Mutating a nanobody against a Bradyrhizobium HicA toxin

The target is the HicA toxin of a Bradyrhizobium toxin-antitoxin system, possibly just one domain of it: MHKQKKPAAELEEIVKQRIGAGDFKVTVHRNPETGWHATIYGRQPAEVHRCQIMAETVVAELCQHYDLAD

The starting binder is a 126-residue nanobody: QVQLVESGGGLVQAGGSLRLSCAASGRTDDINIMGWFRQAQGKEREFVATIYAIDDSTYYTNSVKGRFTISRDDATNTVYLQMNSLKPEDTAIYYCAATDWYTIYLPDRPSLYDYWGQGTQVTVSS

Structure prediction before any mutation:
Amino acid sequence: MHKQKKPAAELEEIVKQRIGAGDFKVTVHRNPETGWHATIYGRQPAEVHRCQIMAETVVAELCQHYDLAD
Amino acid sequence: QVQLVESGGGLVQAGGSLRLSCAASGRTDDINIMGWFRQAQGKEREFVATIYAIDDSTYYTNSVKGRFTISRDDATNTVYLQMNSLKPEDTAIYYCAATDWYTIYLPDRPSLYDYWGQGTQVTVSS
């Protein structure tokens, strides 16, 4: 089934909104296993660990519908 | 407001060694990650190695694993890059970088680093 391609900035915004409020960035990059994944950057290590777990769940769902555009 | 000063660069024969130093000063308490990048003439700045302040975890780009070692001295806020078995391909300007951002995954993109040194030239002759 053909997946819709989205630019990195759009995927980053979707992931950030699904995680919710917080002082963190999302960056998206190509991943050989799943096509793309998201990395969380923040200033508080404990918050980053929690947000990264949430991001992995969100990305697993999004990868079923979206690919990272070239 | 963080200042980084590199030292230790120079000219060395292939197979030789150099040790780079990066002294951090200013408001260093919030720095989570320090590392080294390099830029060869005509190429983009590329990731070399990082060290995390919280637990001294280290990461390396593949082409330097086993040859380069990054280390940190807590007391002096100084980071070192021990470079062994140098090859002509290692010739570049080496930059120290630091950020108060934290991530679980490898922070290999230059855009994630807020503070940069002026660079030190490493030239490896064949």
């Amino acid at each position: 089934m053909h997946k819709q391609k989205k630019p990195a900035a759009e995927l980053e915004e979707i992931v950030k909104q699904r995680i919710g409020a917080g002082d963190f960035k999302v960056t998206v990059h190509r991943n050989p296993e799943t096509g793309w994944h998201a990395t969380i950057y923040g200033r508080q290590p404990a918050e980053v660990h929690r947000c990264q777990i949430m991001a992995e769940t969100v990305v697993a769902e999004l990868c079923q519908h979206y690919d990272l555009a070239d | 407001q963080v200042q980084l000063v590199e030292s230790g660069g120079g000219l060395v024969q292939a197979g030789g060694s150099l040790r780079l130093s990066c002294a951090a000063s200013g408001r260093t308490d919030d720095i989570n990650i320090m590392g080294w990048f390099r830029q060869a003439q005509g190429k983009e700045r590329e990731f070399v190695a990082t060290i995390y302040a919280i637990d001294d975890s280290t990461y390396y780009t593949n082409s330097v694993k086993g040859r380069f070692t990054i280390s940190r001295d807590d007391a002096t806020n100084t980071v070192y890059l021990q470079m062994n078995s140098l090859k002509p391909e290692d010739t570049a300007i080496y930059y120290c970088a630091a950020t108060d951002w934290y991530t679980i995954y490898l922070p290999d993109r230059p855009s994630l680093y807020d503070y940069w040194g002026q660079g030190t030239q490493v030239t490896v002759s064949s």

The site on the target combines strand residues (Lys25, Thr27, His29 and Thr39 through Gly42), the loop residue Arg43, and a helical face (Pro45, Val48, His49, Gln52, Glu56). The nanobody meets it mainly through CDR3. Numbering runs sequentially along each chain, without Kabat or IMGT conventions.

All structures and effects here are computed predictions, not measurements. Each mutant is made from, and compared with, the best design so far, which I call the template. Mutations always refer to the binder.

A53L, in CDR2, is predicted to be tolerated, with no clear change. Neither alanine nor leucine makes steady contact with the target, so the extra hydrophobic bulk apparently has nothing to engage. The template stays as it is.

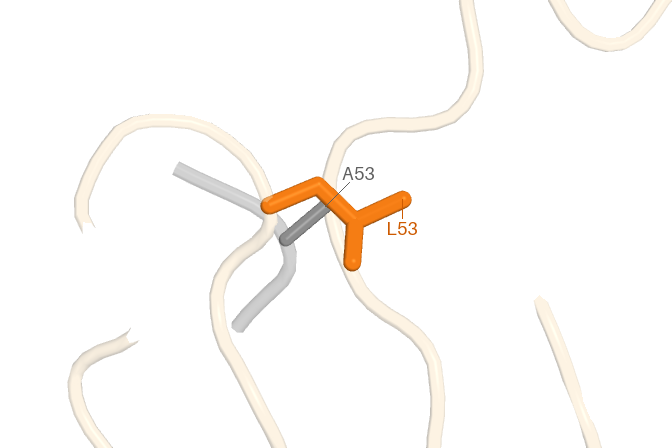
A53L, with the old side chain in gray and the new one in orange; target residues, blue in these close-ups, are too distant to appear. In every panel, a dashed line is a polar contact in that particular model; some don't hold up in repeat predictions, and the text doesn't count them.

R109Q, in CDR3, is predicted to be harmless but no improvement. The arginine only grazes the target's Thr27, and glutamine has no lasting contact. That touch and the positive charge both seem dispensable, but the mutation is not kept.

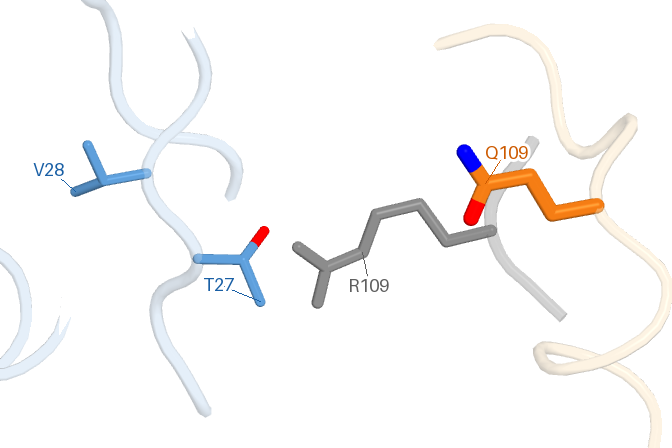
R109Q beside target residues Thr27 and Val28.

With Y102A+I104L+R109T, all in CDR3, computed binding goes down sharply. The mutant cannot be placed reliably on the target, so only the old contacts offer clues. The binder's Tyr102 pairs its backbone with the target's Gly42, lies against Pro45, Val48 and His49, and hydrogen bonds to His49. Ile104 rests on the target's His49 and Gln52. Removing the ring while reshaping its neighbor plausibly undoes the packing on the helix, though the blame cannot be divided.

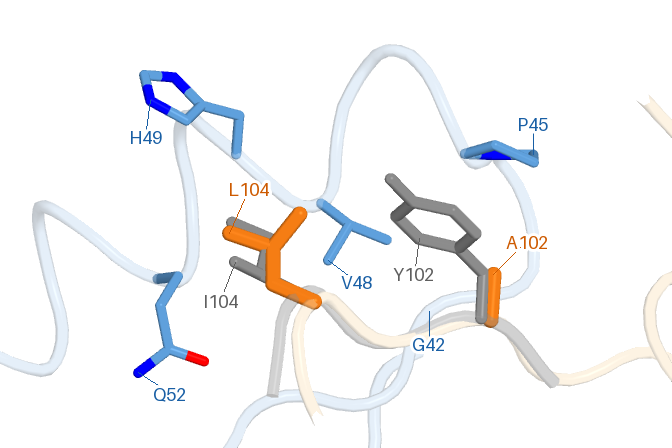
Y102A and I104L with target residues Gly42, Pro45, Val48, His49 and Gln52.

Y102D+Y105N+L106V is predicted to be very damaging, and again no trustworthy complex emerges. In the template, Tyr105 packs against the target's Thr39 and Gln52 and hydrogen bonds to Glu56, while Leu106 has no steady partner. Two large rings become short polar groups, and the aspartate would bring a charge to the nonpolar Pro45 and Val48. Either could contribute.

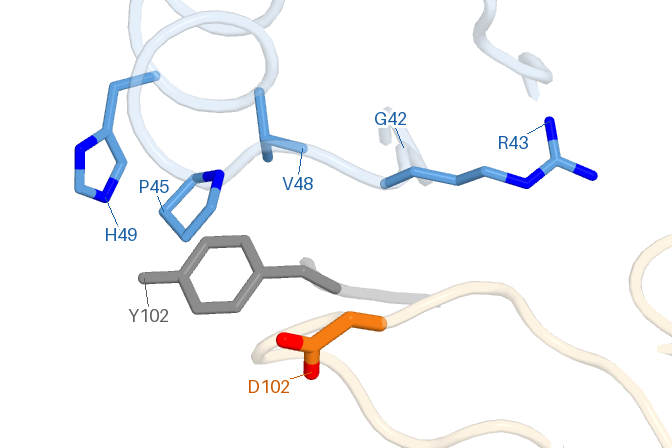
Y102D with target residues Gly42, Arg43, Pro45, Val48 and His49.

N32D+D100Y+T103Q is expected to hurt badly and leaves the binding mode uncertain. In the template, Asn32 of CDR1 brushes the target's Arg43 and Pro45, and Asp100 forms a salt bridge with Arg43. Thr103 hydrogen bonds to the backbone of the target's Ile40 and leans on Tyr41. Tyrosine cannot form that salt bridge, and glutamine may be too long to replace threonine, but neither is tested alone.

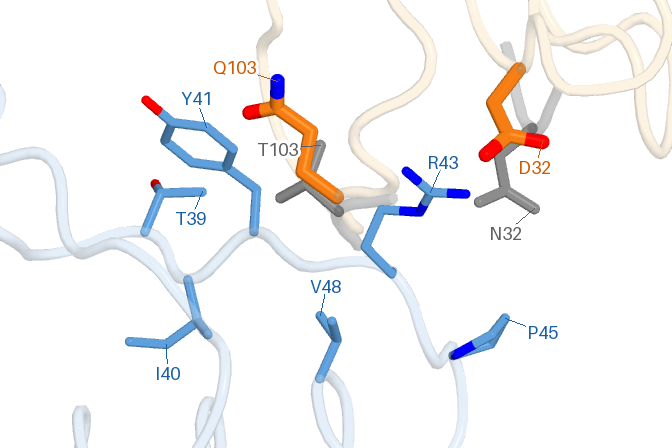
T103Q and N32D with target residues Thr39, Ile40, Tyr41, Arg43, Pro45 and Val48.

D108Y is predicted to be advantageous and becomes the template. Neither side chain at this CDR3 position touches the target consistently, so the contacts do not explain the gain. An indirect effect on loop shape or charge is possible.

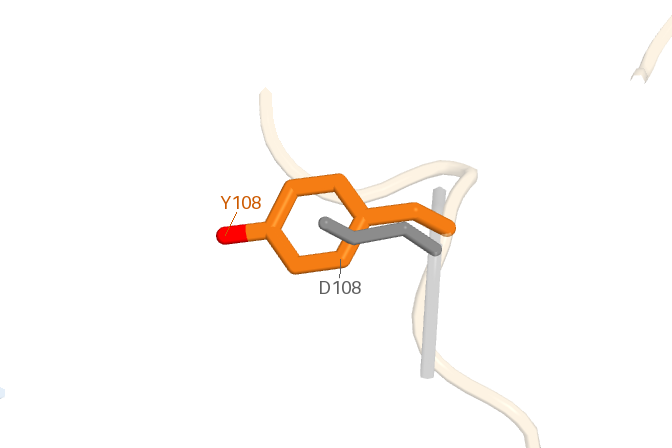
D108Y, with the old binder laid onto the new pose and no target residue near enough to draw.

Y102H+T103R+Y105D is predicted to be severely harmful, with no dependable placement of the binder. Histidine offers less surface than Tyr102 did, and arginine is far bulkier than the threonine beside the target's strand. Aspartate at 105 would put a negative charge near the target's Glu56, where tyrosine donated a hydrogen bond. These liabilities cannot be separated here.

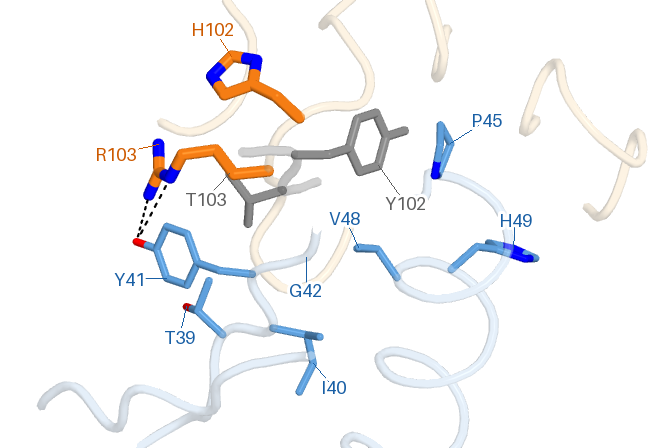
Y102H and T103R with target residues Thr39 through Gly42, Pro45, Val48 and His49.

For A53L+I54V+D100E, computed binding goes up, and all three mutations are carried forward. Leu53 still has no steady contact, and shortening Ile54 to valine gives up CDR2's packing on the target's Pro45. Glu100 keeps the salt bridge to the target's Arg43, perhaps with better geometry from its extra methylene. A53L made little difference on the earlier template, but that does not establish which mutation helps now.

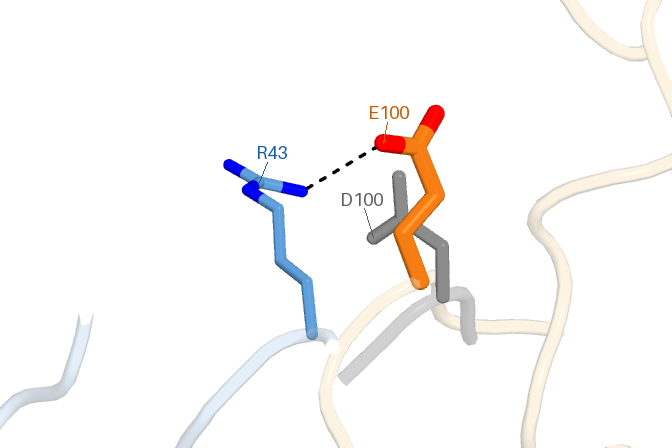
D100E with the target's Arg43.

Y105P is expected to hurt greatly. Proline still touches the target's Thr39, but the packing on Gln52 and the hydrogen bond to Glu56 disappear. It also restricts the backbone and removes an amide hydrogen, which may distort CDR3.

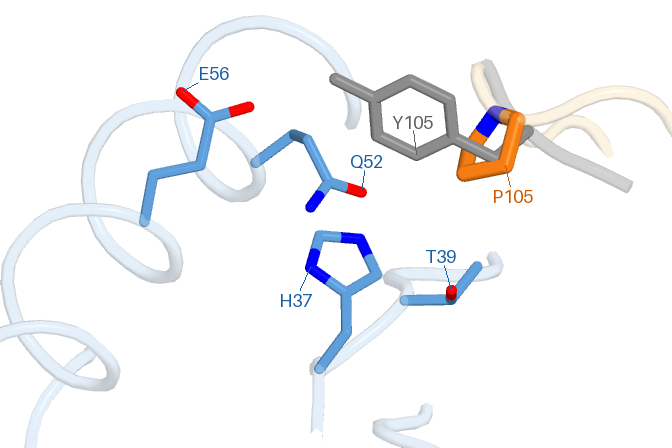
Y105P with target residues His37, Thr39, Gln52 and Glu56.

Y105M is predicted to be harmful, though less so than proline. Methionine also retains only the contact with the target's Thr39. A flexible hydrophobic chain seems a poor substitute for a ring that reaches both strand and helix.

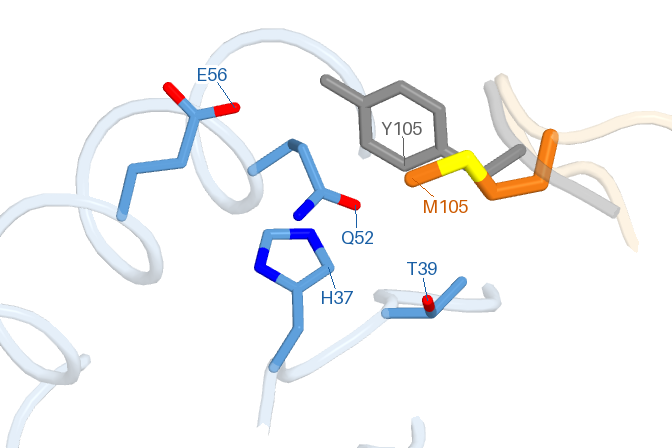
Y105M with target residues His37, Thr39, Gln52 and Glu56.

Computed binding also goes down with Y105G, which leaves this position without steady target contact. Glycine nevertheless fares better than proline, which kept one. That suggests a backbone penalty for proline on top of the cost of losing tyrosine.

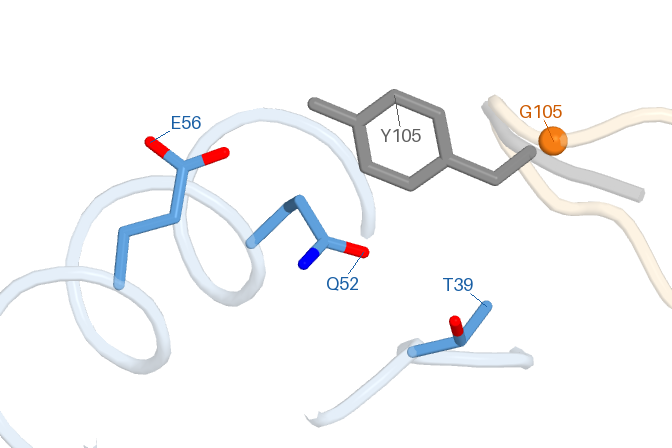
Y105G with target residues Thr39, Gln52 and Glu56.

I104G is predicted to be highly damaging. The packing on the target's His49 and Gln52 vanishes, and the losses spread: the binder's Tyr102 no longer packs on or hydrogen bonds to His49, and Tyr105 loses its bond to Glu56. Isoleucine probably helps position both tyrosines, through its bulk and its stiffer backbone.

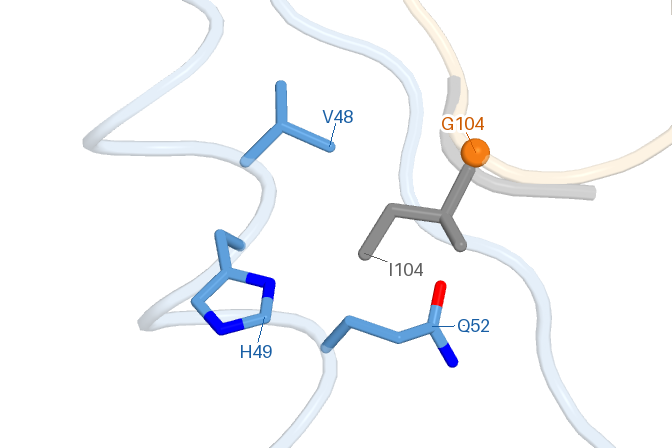
I104G with target residues Val48, His49 and Gln52.

Y102L sends computed binding down steeply, and no credible pose remains. This single mutation isolates the importance of Tyr102. Leucine is hydrophobic and could in principle keep the backbone bond to the target's Gly42, so the likely deficit is the flat ring against Pro45, Val48 and His49, the hydrogen bond to His49, or both.

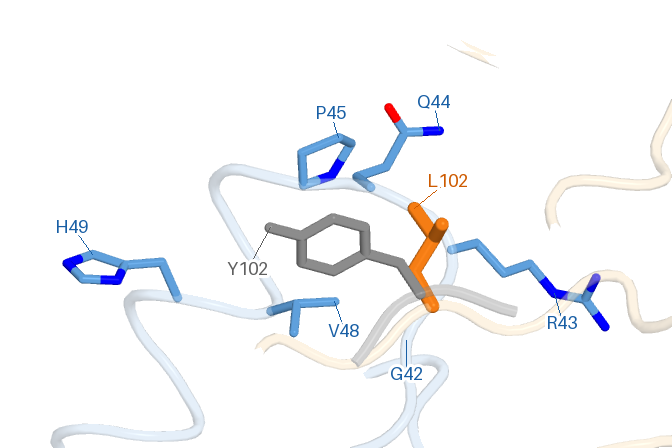
Y102L with target residues Gly42 through Pro45, Val48 and His49.

P107R+D114Q is predicted to be helpful and becomes the template. Neither CDR3 position has steady target contact before or after, and the binder's Thr103 actually loses its hydrogen bond to the target's Ile40 and its packing on Tyr41. The contacts leave the gain unexplained, although removing a proline and an acid might let the loop settle differently.

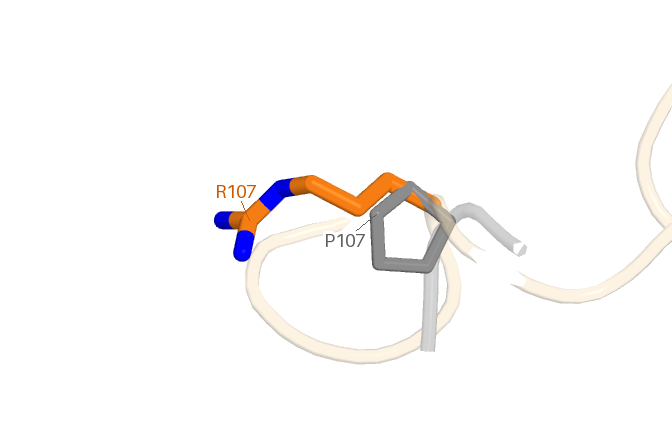
P107R, with no target residue close enough to show.

Y102D+T103M+R109S is expected to hurt severely, and the complex cannot be modelled with confidence. In this template Thr103 only skims the target's Thr39 through Tyr41 and Val48, while Arg109 grazes His29. Losing Tyr102 is therefore the main suspect, consistent with Y102L, though the other mutations may add to the damage.

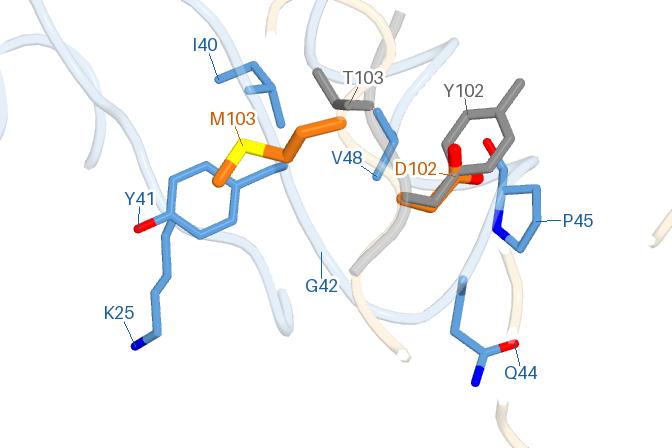
Y102D and T103M, laid onto the template's pose, with target residues including Ile40, Tyr41, Gly42, Pro45 and Val48.

N32F+Y102R+L106M is predicted to be strongly damaging and gives no reliable pose. The template's Asn32 now hydrogen bonds to the backbone of the target's Arg43, which a phenylalanine side chain cannot do, and Leu106 packs on the target's Thr39. Arginine at 102 also replaces the ring with a flexible charged chain. Several contacts are at risk together, so no single cause can be assigned.

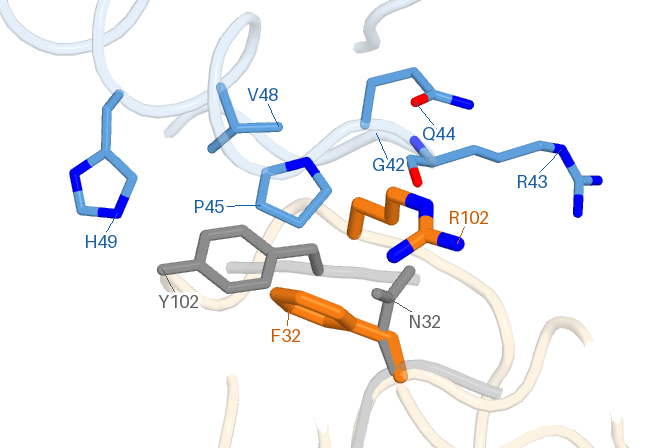
Y102R and N32F, laid onto the template's pose, with target residues Gly42 through Pro45, Val48 and His49.

W101E, in CDR3, is predicted to be harmful. Tryptophan packs across the target's Lys25, Tyr41, Gly42 and Arg43. Glutamate forms salt bridges with Lys25 and Arg43, still touches Tyr41, and hydrogen bonds to the Gly42 backbone. The binder's Glu100 and Leu106 even gain packing on the target's Arg43 and Thr27, respectively. Exposed ion pairs compete with water, however, and these probably fail to repay the loss of the broad indole surface.

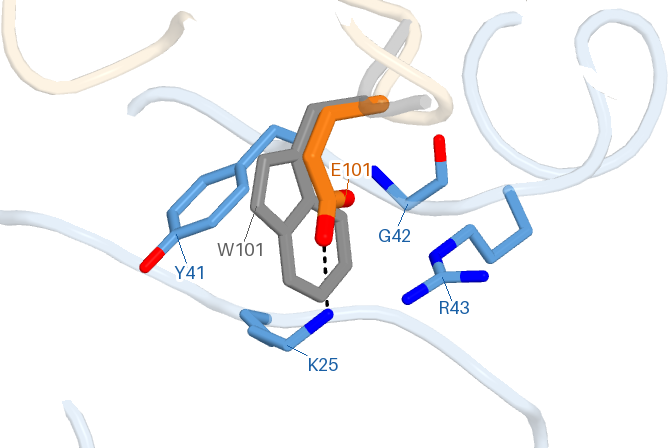
W101E with target residues Lys25, Tyr41, Gly42 and Arg43.

The best design overall carries A53L+I54V+D100E+P107R+D108Y+D114Q. Its predicted binding is far better than that of the starting nanobody, with moderate confidence in the modelled interface.

Its sequence is: QVQLVESGGGLVQAGGSLRLSCAASGRTDDINIMGWFRQAQGKEREFVATIYLVDDSTYYTNSVKGRFTISRDDATNTVYLQMNSLKPEDTAIYYCAATEWYTIYLRYRPSLYQYWGQGTQVTVSS

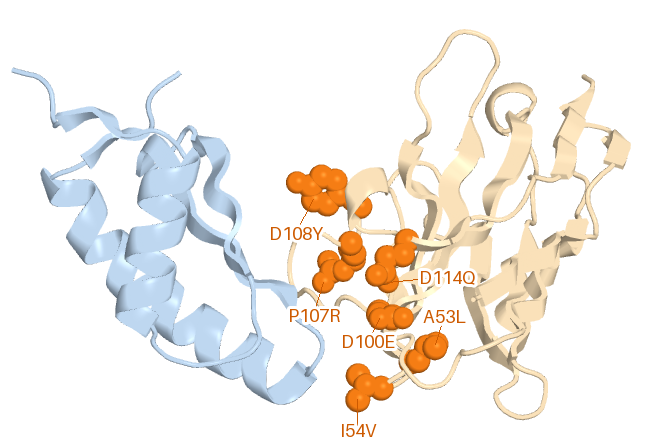
The whole final complex, with the target pale blue, the binder pale orange, and side chains that differ from the start as orange spheres.

For this target, the predictions favor an aromatic and hydrophobic CDR3 core. They favor Trp101 over the target's Lys25 and Tyr41 through Arg43, and Tyr102 bonded to the Gly42 backbone and fitted against Pro45, Val48 and His49. Beside these belong the branched Ile104, on the target's His49 and Gln52, and Tyr105, spanning Thr39 and Gln52. Tyr105's hydrogen bond to the target's Glu56 is absent from the final model, so its packing may matter more.

Around that core, the favored design keeps an acid at 100 for the target's Arg43, Asn32 on the Arg43 backbone, and Leu106 against Thr39, although none of these is tested alone. The predictions argue against replacing Tyr102, putting glycine at 104, putting proline, methionine or glycine at 105, or trading Trp101 for salt bridges. The gains come with conservative changes at the rim and mutations at positions without steady contact, so those look like the best places to explore.